User: The target is an HTH arsR-type domain-containing protein.

Target sequence: MSSPIIKLSELLTCMSQPARIQILLGIGTQEACVCHLEAALGMSQASISQHLMILRKSNLVVTRRDGRHIFYSLGKPALLDVYKLVAITYGIDLNGLENLTFTPIPDCPCPQCNIEADQK

Starting nanobody, numbered sequentially along the chain: QVQLVQSGGGLVQAGGSLRLSCAASVRNLRYFSMGWYRQAPGKQRELVADILFSGIKVYADSGKGRFTISRDNAKNTVYLQMNRLKPEDTAVYYCHALMFSLNFPSAWGQGTQVTVSS

Predicted structure:
């Protein structure tokens, strides 16, 4: 039997690792593949894949396969409210979060890189 | 590229009310949070109110009970109703949208002056 405190502790522990924070924020409310996250976050593909495996096991991310590509999205994007609430409460500058890499990756199949291509 | 267009603001007497409005221009993008910050001369920009992804509303103590934030998700528009304004509320008010997207970081509005005269 898993107590509510143990369940909460497991989710918060999974979410608290700095690399996993960056990955979750990097996926955000959209989808991302590993190559996109590698380019955007400057982490090795092996490291990102290991963190994604942990996140998927905890049901924090889900996958969608499209041909040879696997796209990750957040199962419940509202979970990211936890980060914002902590930052507001303890006076952590949320503007630093906007400095995550914002560069379209050439030939990247991720929907994030193709959102503005939705026009005609 | 996300553009936030603010409207409202201006000069008002103490005890009066103002409603600020902020609309985001990017379609097909779900904003993580939208809210309002303000900056008085010589001070750091500070949070006024924010609406999170789940709809949770956060208010700074300075405006709690007097300010109300609301959001129209269909229009990607956030509103700030400011009642019982005080001279201490005088500041430039900035709309902010946080997207948590690698291709669309956060955005700030152009700012609008709110001046509360005694």
């Amino acid at each position: 039997m898993s107590s509510p405190i143990i369940k909460l502790s497991e989710l918060l522990t999974c979410m608290s690792q700095p690399a996993r924070i960056q990955i979750l924020l990097g996926i955000g409310t959209q989808e991302a593949c590993v190559c996109h996250l590698e380019a955007a976050l400057g982490m090795s593909q092996a490291s990102i894949s290991q963190h994604l495996m942990i996140l998927r096991k905890s049901n924090l991310v889900v996958t969608r396969r499209d041909g040879r590509h696997i796209f990750y999205s957040l199962g419940k994007p509202a979970l990211l409210d936890v980060y914002k609430l902590v930052a507001i409460t303890y006076g952590i500058d949320l503007n630093g979060l906007e400095n995550l890499t914002f560069t379209p990756i050439p030939d990247c199949p991720c929907p994030q890189c193709n959102i503005e291509a939705d026009q005609k | 590229q996300v553009q936030l267009v603010q409207s409202g603001g201006g000069l008002v007497q103490a005890g009066g009310s103002l409603r600020l409005s902020c609309a985001a221009s990017v379609r097909n993008l779900r904003y993580f949070s939208m809210g309002w910050y303000r900056q008085a001369p010589g001070k750091q920009r500070e949070l006024v109110a924010d609406i999170l992804f789940s709809g949770i509303k956060v208010y700074a103590d300075s405006g709690k009970g007097r300010f109300t934030i609301s959001r129209d998700n269909a229009k990607n528009t956030v509103y700030l109703q400011m009642n019982r304004l005080k001279p201490e509320d005088t500041a430039v008010y900035y709309c902010h949208a946080l997207m948590f997207s690698l291709n669309f970081p956060s955005a700030w509005g152009q700012g609008t002056q709110v001046t509360v005269s005694s």

Advisor: All structures and binding effects here are computed estimates, untested by experiment.

User: Is S101N likely to reinforce the interaction with the target?

Advisor: No, predicted binding stays about the same. Ser101, in the binder's CDR3 loop, hydrogen-bonds to target Gln112, whereas asparagine only grazes target Gln30, Gln112 and Ile115. That bond appears dispensable. The starting design remains the parent.

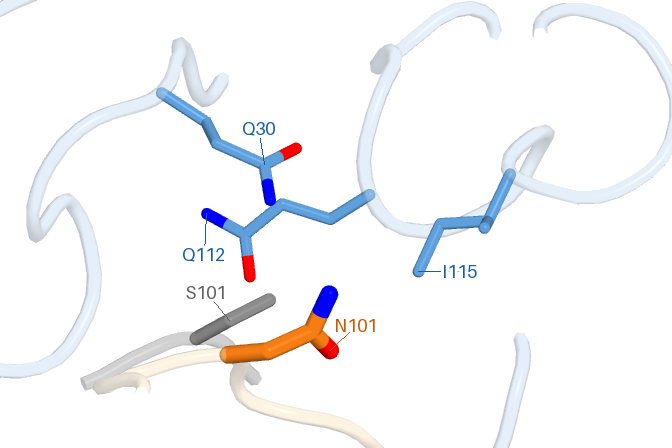
S101N near target Gln30, Gln112 and Ile115, with the old side chain gray, the new one orange and target residues blue. Here and below, any dashes link polar atoms that lie close in one sampled model; the text goes by what most predictions agree on, which may be fewer bonds.

User: Does S101E cost us anything in binding?

Advisor: Yes, some predicted binding is lost. Glutamate gives up the bond to target Gln112 and finds no lasting partner. Since asparagine loses that bond harmlessly, the negative charge may be the problem.

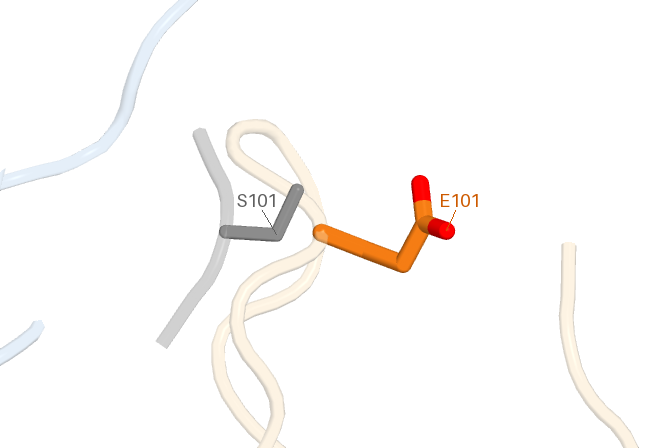
S101E, with the old binder laid onto the new pose and no target residue close enough to draw.

User: Is the S54T variant worth pursuing?

Advisor: Not on its own, as it is predicted to bind worse. In CDR2, threonine keeps serine's backbone and side-chain hydrogen bonds to target Asp81 and, with its extra methyl group, packs against target Ala78 and Asp81. Elsewhere, binder Asp50 gains contact with target Ile88, while binder Phe32 leaves target Leu80, Asp81 and Lys84. The local contacts don't explain the decline.

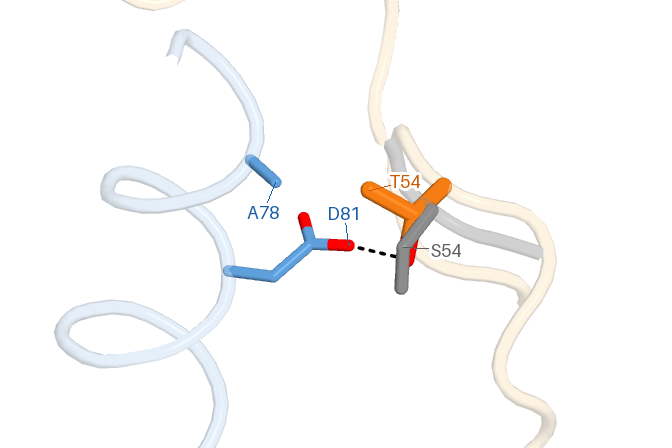
S54T beside target Ala78 and Asp81.

User: I'm worried S101R might wreck binding. Should I be?

Advisor: No, it seems to leave modelled binding alone. Arginine rests against target Gln112 instead of hydrogen-bonding to it. The pose shifts, bringing binder Phe53 onto target Leu80, among other new contacts, while binder Phe32 loses its packing. These changes may offset each other, and the parent stays.

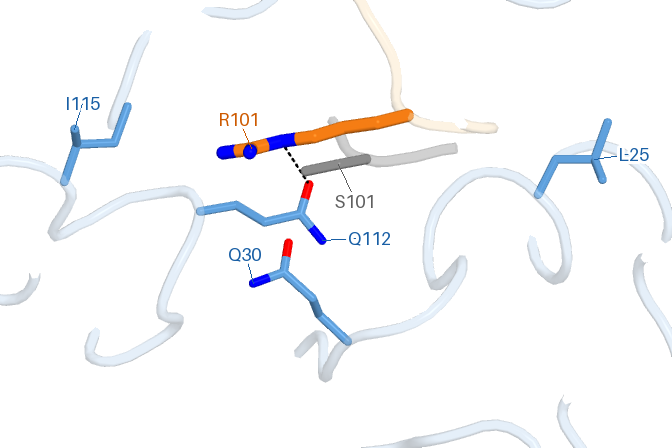
S101R among target Leu25, Gln30, Gln112 and Ile115.

User: Any binding benefit from F53M+S54T+S101G?

Advisor: Yes, a predicted benefit, and this becomes the parent. In CDR2, Met53 keeps phenylalanine's contacts with target Pro77 and Ala78 and its backbone bond to Asp81, but trades packing against target Thr29 for Asp81. Binder Thr54 again adds packing, and binder Phe32 again disengages.

In CDR3, Gly101 replaces the bond to target Gln112 with a backbone hydrogen bond to target Leu25, and neighboring Leu102 pairs with the backbone of target Gly26. Having no side chain, glycine plausibly lets the loop lie closer, though no single swap can be credited from this variant.

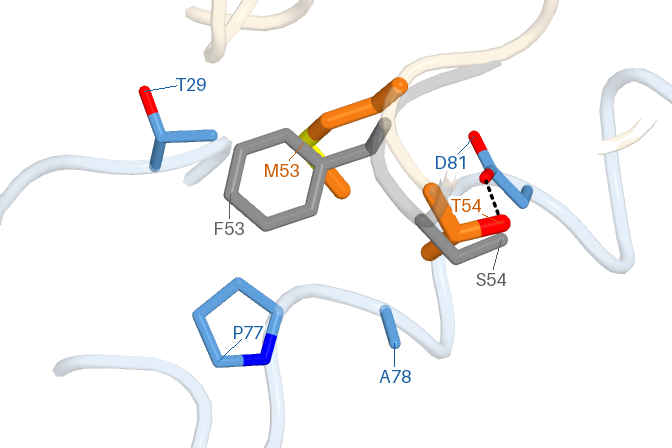
F53M and S54T with target Thr29, Pro77, Ala78 and Asp81.

User: Is F32Y likely to reinforce the new parent's interaction?

Advisor: No, it is expected to stay much as it is, so the swap isn't kept. The parent's Phe32, in CDR1, has no stable partner. Tyrosine adds a hydroxyl, and it both packs against and hydrogen-bonds to target Asp118. That bond may only repay the cost of displacing water.

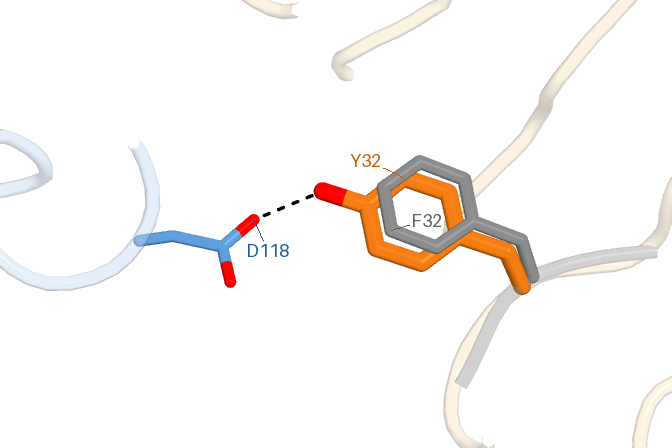
F32Y beside target Asp118.

User: Does G101N cost us any binding?

Advisor: Yes, binding is predicted to drop. Asparagine only brushes target Leu25, Gln30 and Gln112, and the loop's backbone bonds to target Leu25 and Gly26 both disappear. This suggests that glycine contributes to the parent's gain by allowing a close fit that a side chain hinders.

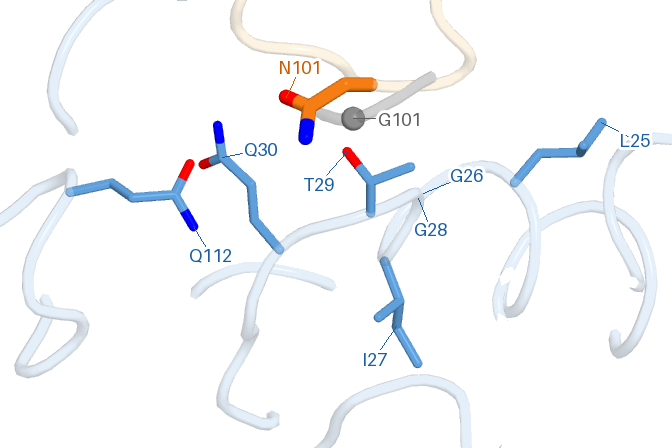
G101N alongside target Leu25 through Gln30, and Gln112.

User: Is M99R worth pursuing for binding?

Advisor: Yes, it is predicted to bind better and joins the parent. Met99 in CDR3 only skims target Thr29 and Gln30. Arginine hydrogen-bonds to Thr29 and forms a salt bridge with target Asp118, so its long, positive side chain seems well matched to this polar spot. Binder Asn103 also gains bonds to the target backbone at Leu100 and Phe102, although binder Asp50 loses its salt bridge to target Lys84.

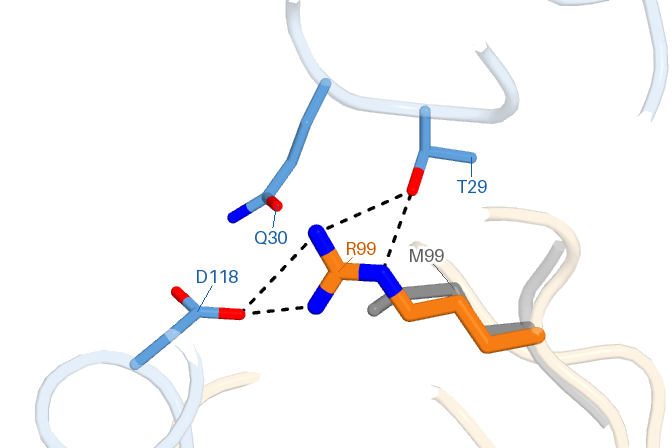
M99R with target Thr29, Gln30 and Asp118.

User: Should I worry that Y31Q+D50I+L102Y might wreck binding?

Advisor: Yes, binding is predicted to worsen. In CDR1, Gln31 loses most of tyrosine's contact with target Thr29. In CDR2, Ile50 meets target Ile88 as aspartate does. In CDR3, Tyr102 covers much of leucine's patch and gains a backbone bond to target Gln112, but loses target Leu37 and the bond to Gly26. Binder Arg99 and Phe100 also lose their bonds to target Thr29. That loosening may matter, but the responsible swap is unclear.

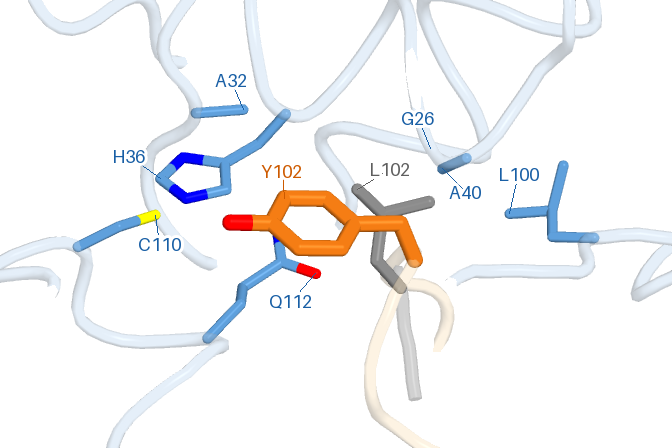
L102Y amid target Gly26, His36, Ala40, Leu100 and Gln112.

User: Any binding benefit from F100S?

Advisor: None, it is a large predicted liability. Phe100 in CDR3 nestles against target Leu25, Leu80 and Leu94 while its backbone bonds to target Thr29. Serine retains only the Leu80 contact, and the neighboring backbone bonds rearrange. A small polar side chain probably cannot fill this hydrophobic patch or hold the loop in place.

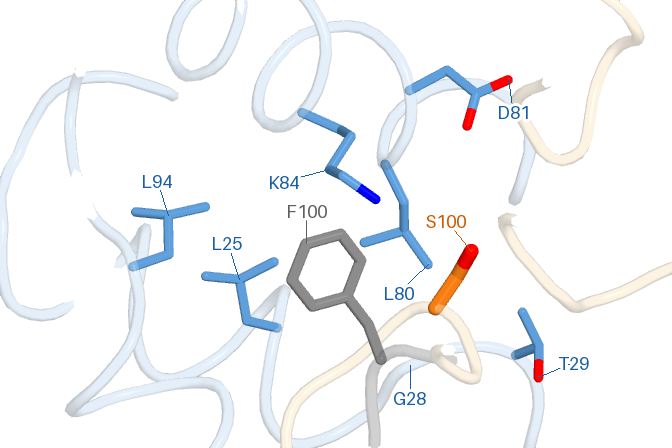
F100S with target Leu25, Thr29, Leu80 and Leu94.

User: Is the interaction likely to be reinforced by S33R+L102F+F104L?

Advisor: No, it is predicted to be badly undermined. Ser33 in CDR1 hardly reaches target Lys84, whereas arginine puts a positive charge against that lysine, despite also forming a salt bridge with target Glu98. Binder Phe102 keeps much of leucine's packing, and binder Leu104 retains phenylalanine's contact with target Gln30. Charge repulsion is a plausible cause, as is binder Phe100 slipping off target Leu94, but the swaps aren't separated here.

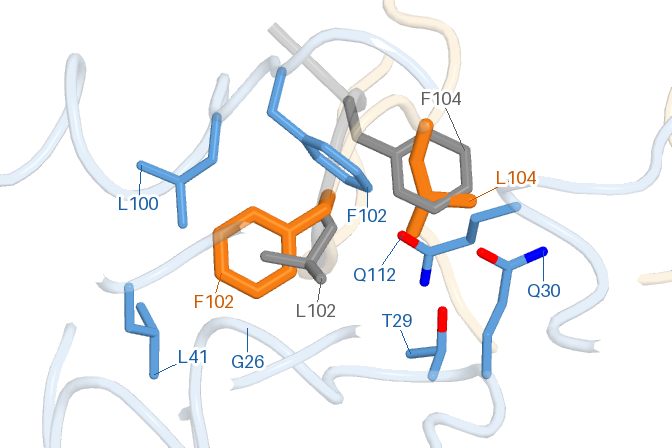
L102F and F104L near target Gly26, Gln30, Leu41, Leu100, Phe102 and Gln112.

User: Does V26N+R27W+F100D cost us anything?

Advisor: Yes, a great deal of predicted binding. In CDR1, Val26 lightly touches target Gln119, and Arg27 bonds to the target backbone at Ala117 and Lys120. Neither replacement holds a contact. Binder Asp100 hydrogen-bonds to target Thr29 but abandons the leucine patch, and the pose shifts. Given F100S, losing the aromatic ring could account for much of this, though the CDR1 swaps may contribute.

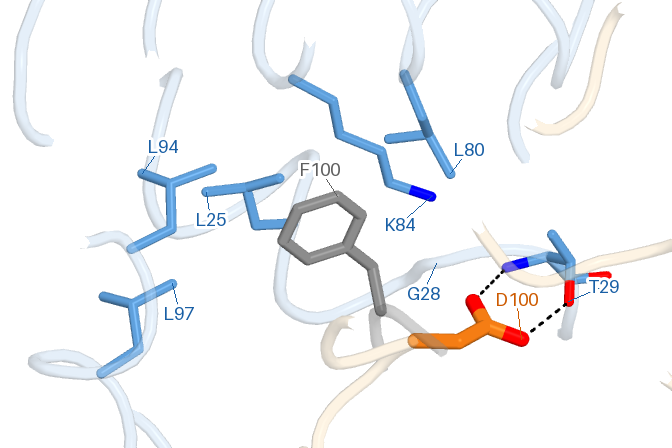
F100D with target Leu25, Thr29, Leu80, Lys84 and Leu94.

User: Is the N103M variant worth pursuing?

Advisor: Not for binding, which is computed to be about unchanged. Asn103 in CDR3 bonds to the backbone of target Leu100 and Phe102. Methionine loses those bonds and lies against target Phe102 and Gln112. Packing may compensate, or the bonds may add little. The parent keeps asparagine.

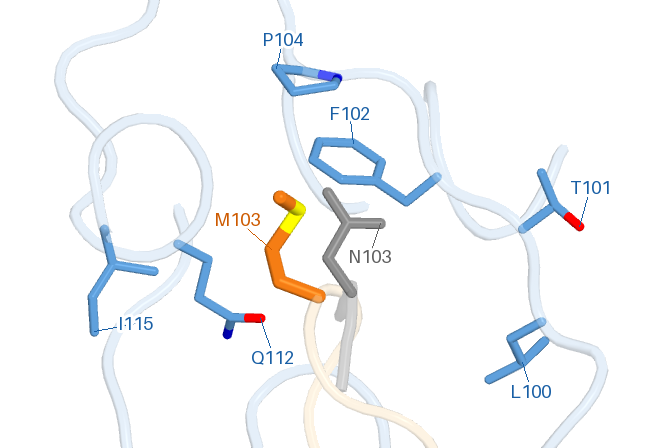
N103M near target Leu100, Thr101, Phe102, Gln112 and Ile115.

User: I'm worried about V58L+H96F+G101N. Should I be?

Advisor: Yes, binding is predicted to worsen sharply. Leu58 in CDR2 packs against target Leu85 and Ile88, which valine scarcely reaches. At the base of CDR3, Phe96 trades histidine's faint contact with target Glu98 for packing against target Asn95. But binder Asn101 again comes with loss of the backbone bonds to target Leu25 and Gly26, and binder Phe100's bond to target Thr29 goes too. G101N, harmful alone in an earlier parent, probably explains part of the drop.

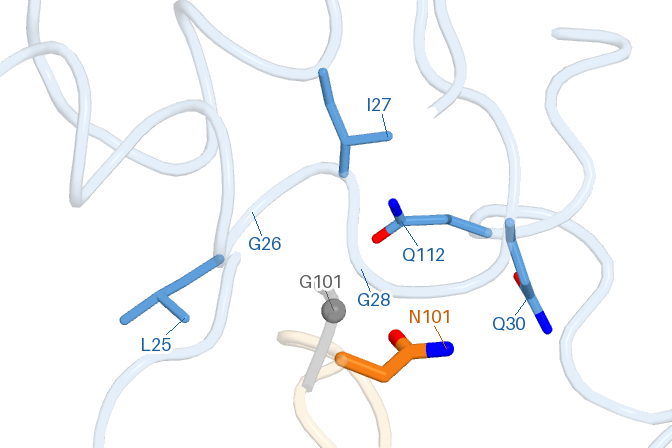
G101N near target Leu25, Gly26, Gln30 and Gln112.

User: Any binding benefit from T54N?

Advisor: None, it is a predicted liability. Asparagine preserves the hydrogen bonds to target Asp81 but loses threonine's packing there and at target Ala78. Binder Leu52, Met53 and Phe100 also lose contact with target Leu85, Pro77 and Leu94, respectively. The salt bridge from binder Asp50 to target Lys84 returns, apparently without making up the difference. Threonine's compact shape may suit this parent, even though S54T alone hurts the starting design.

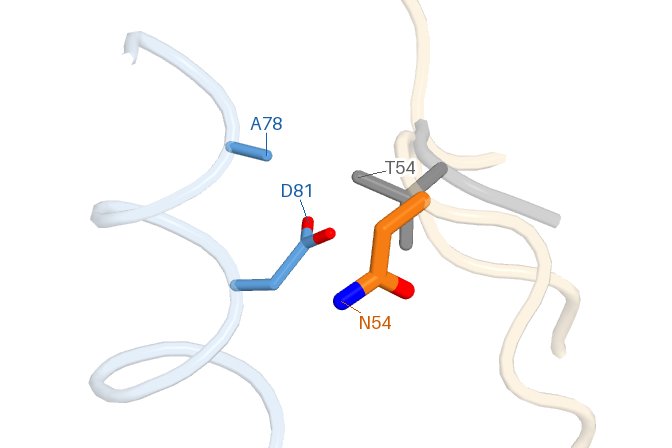
T54N beside target Ala78 and Asp81.

User: Is L102S likely to reinforce the interaction?

Advisor: No, predicted binding is left about as it is, and the parent stays. Binder Leu102 touches target Gly26, His36, Leu37, Ala40, Leu100, Phe102 and Gln112, while serine merely grazes Gln112. New contacts elsewhere, including binder Phe100 with target Leu97 and binder Asp50 with target Lys84, might compensate, but the contacts don't readily explain such tolerance.

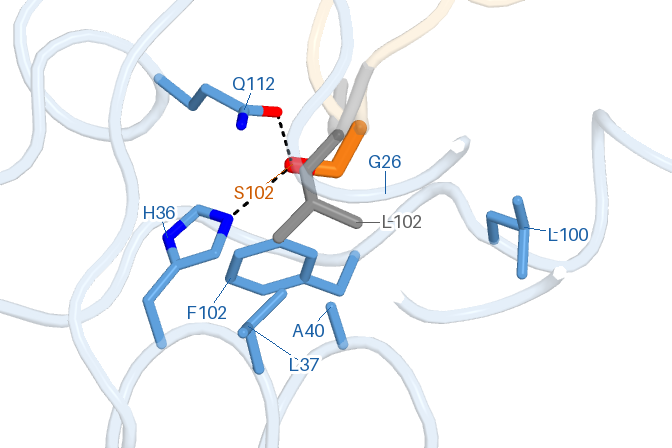
L102S amid target Gly26, His36, Leu37, Ala40, Leu100, Phe102 and Gln112.

User: Which design comes out best overall?

Advisor: The one carrying F53M+S54T+M99R+S101G. It is predicted to bind far better than the start, with moderate confidence in the modelled interface.

Its sequence: QVQLVQSGGGLVQAGGSLRLSCAASVRNLRYFSMGWYRQAPGKQRELVADILMTGIKVYADSGKGRFTISRDNAKNTVYLQMNRLKPEDTAVYYCHALRFGLNFPSAWGQGTQVTVSS

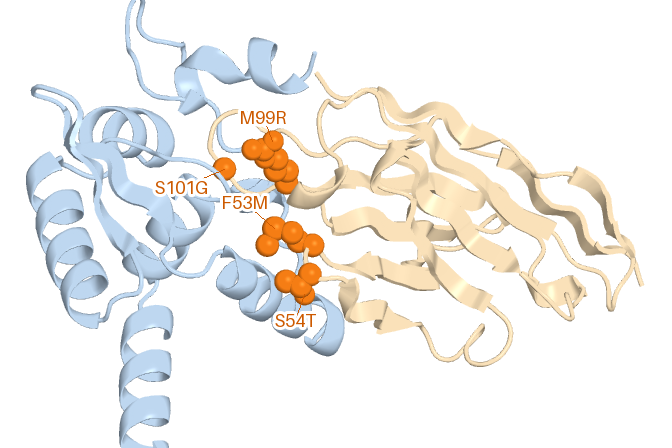
The final complex, with the target pale blue, the binder pale orange and the side chains changed by F53M+S54T+M99R+S101G as orange spheres.

User: What does this target want from a binder?

Advisor: The predictions favor a CDR3 with arginine at 99 to reach target Thr29 and Asp118, a large hydrophobic ring at 100 to cover target Leu25, Leu80 and Leu94, and glycine at 101 to approach the target backbone. In CDR2, they favor hydrogen bonds to target Asp81 with close packing around them, supplied here by Met53 and Thr54, though threonine's value depends on context.

Binder positions 32, 102 and 103 tolerate the single swaps tried, so extensive contact need not mean importance. The predictions argue against small polar or acidic residues at binder 100, replacing glycine at 101, asparagine at 54 and, more tentatively, a positive charge at 33 beside target Lys84.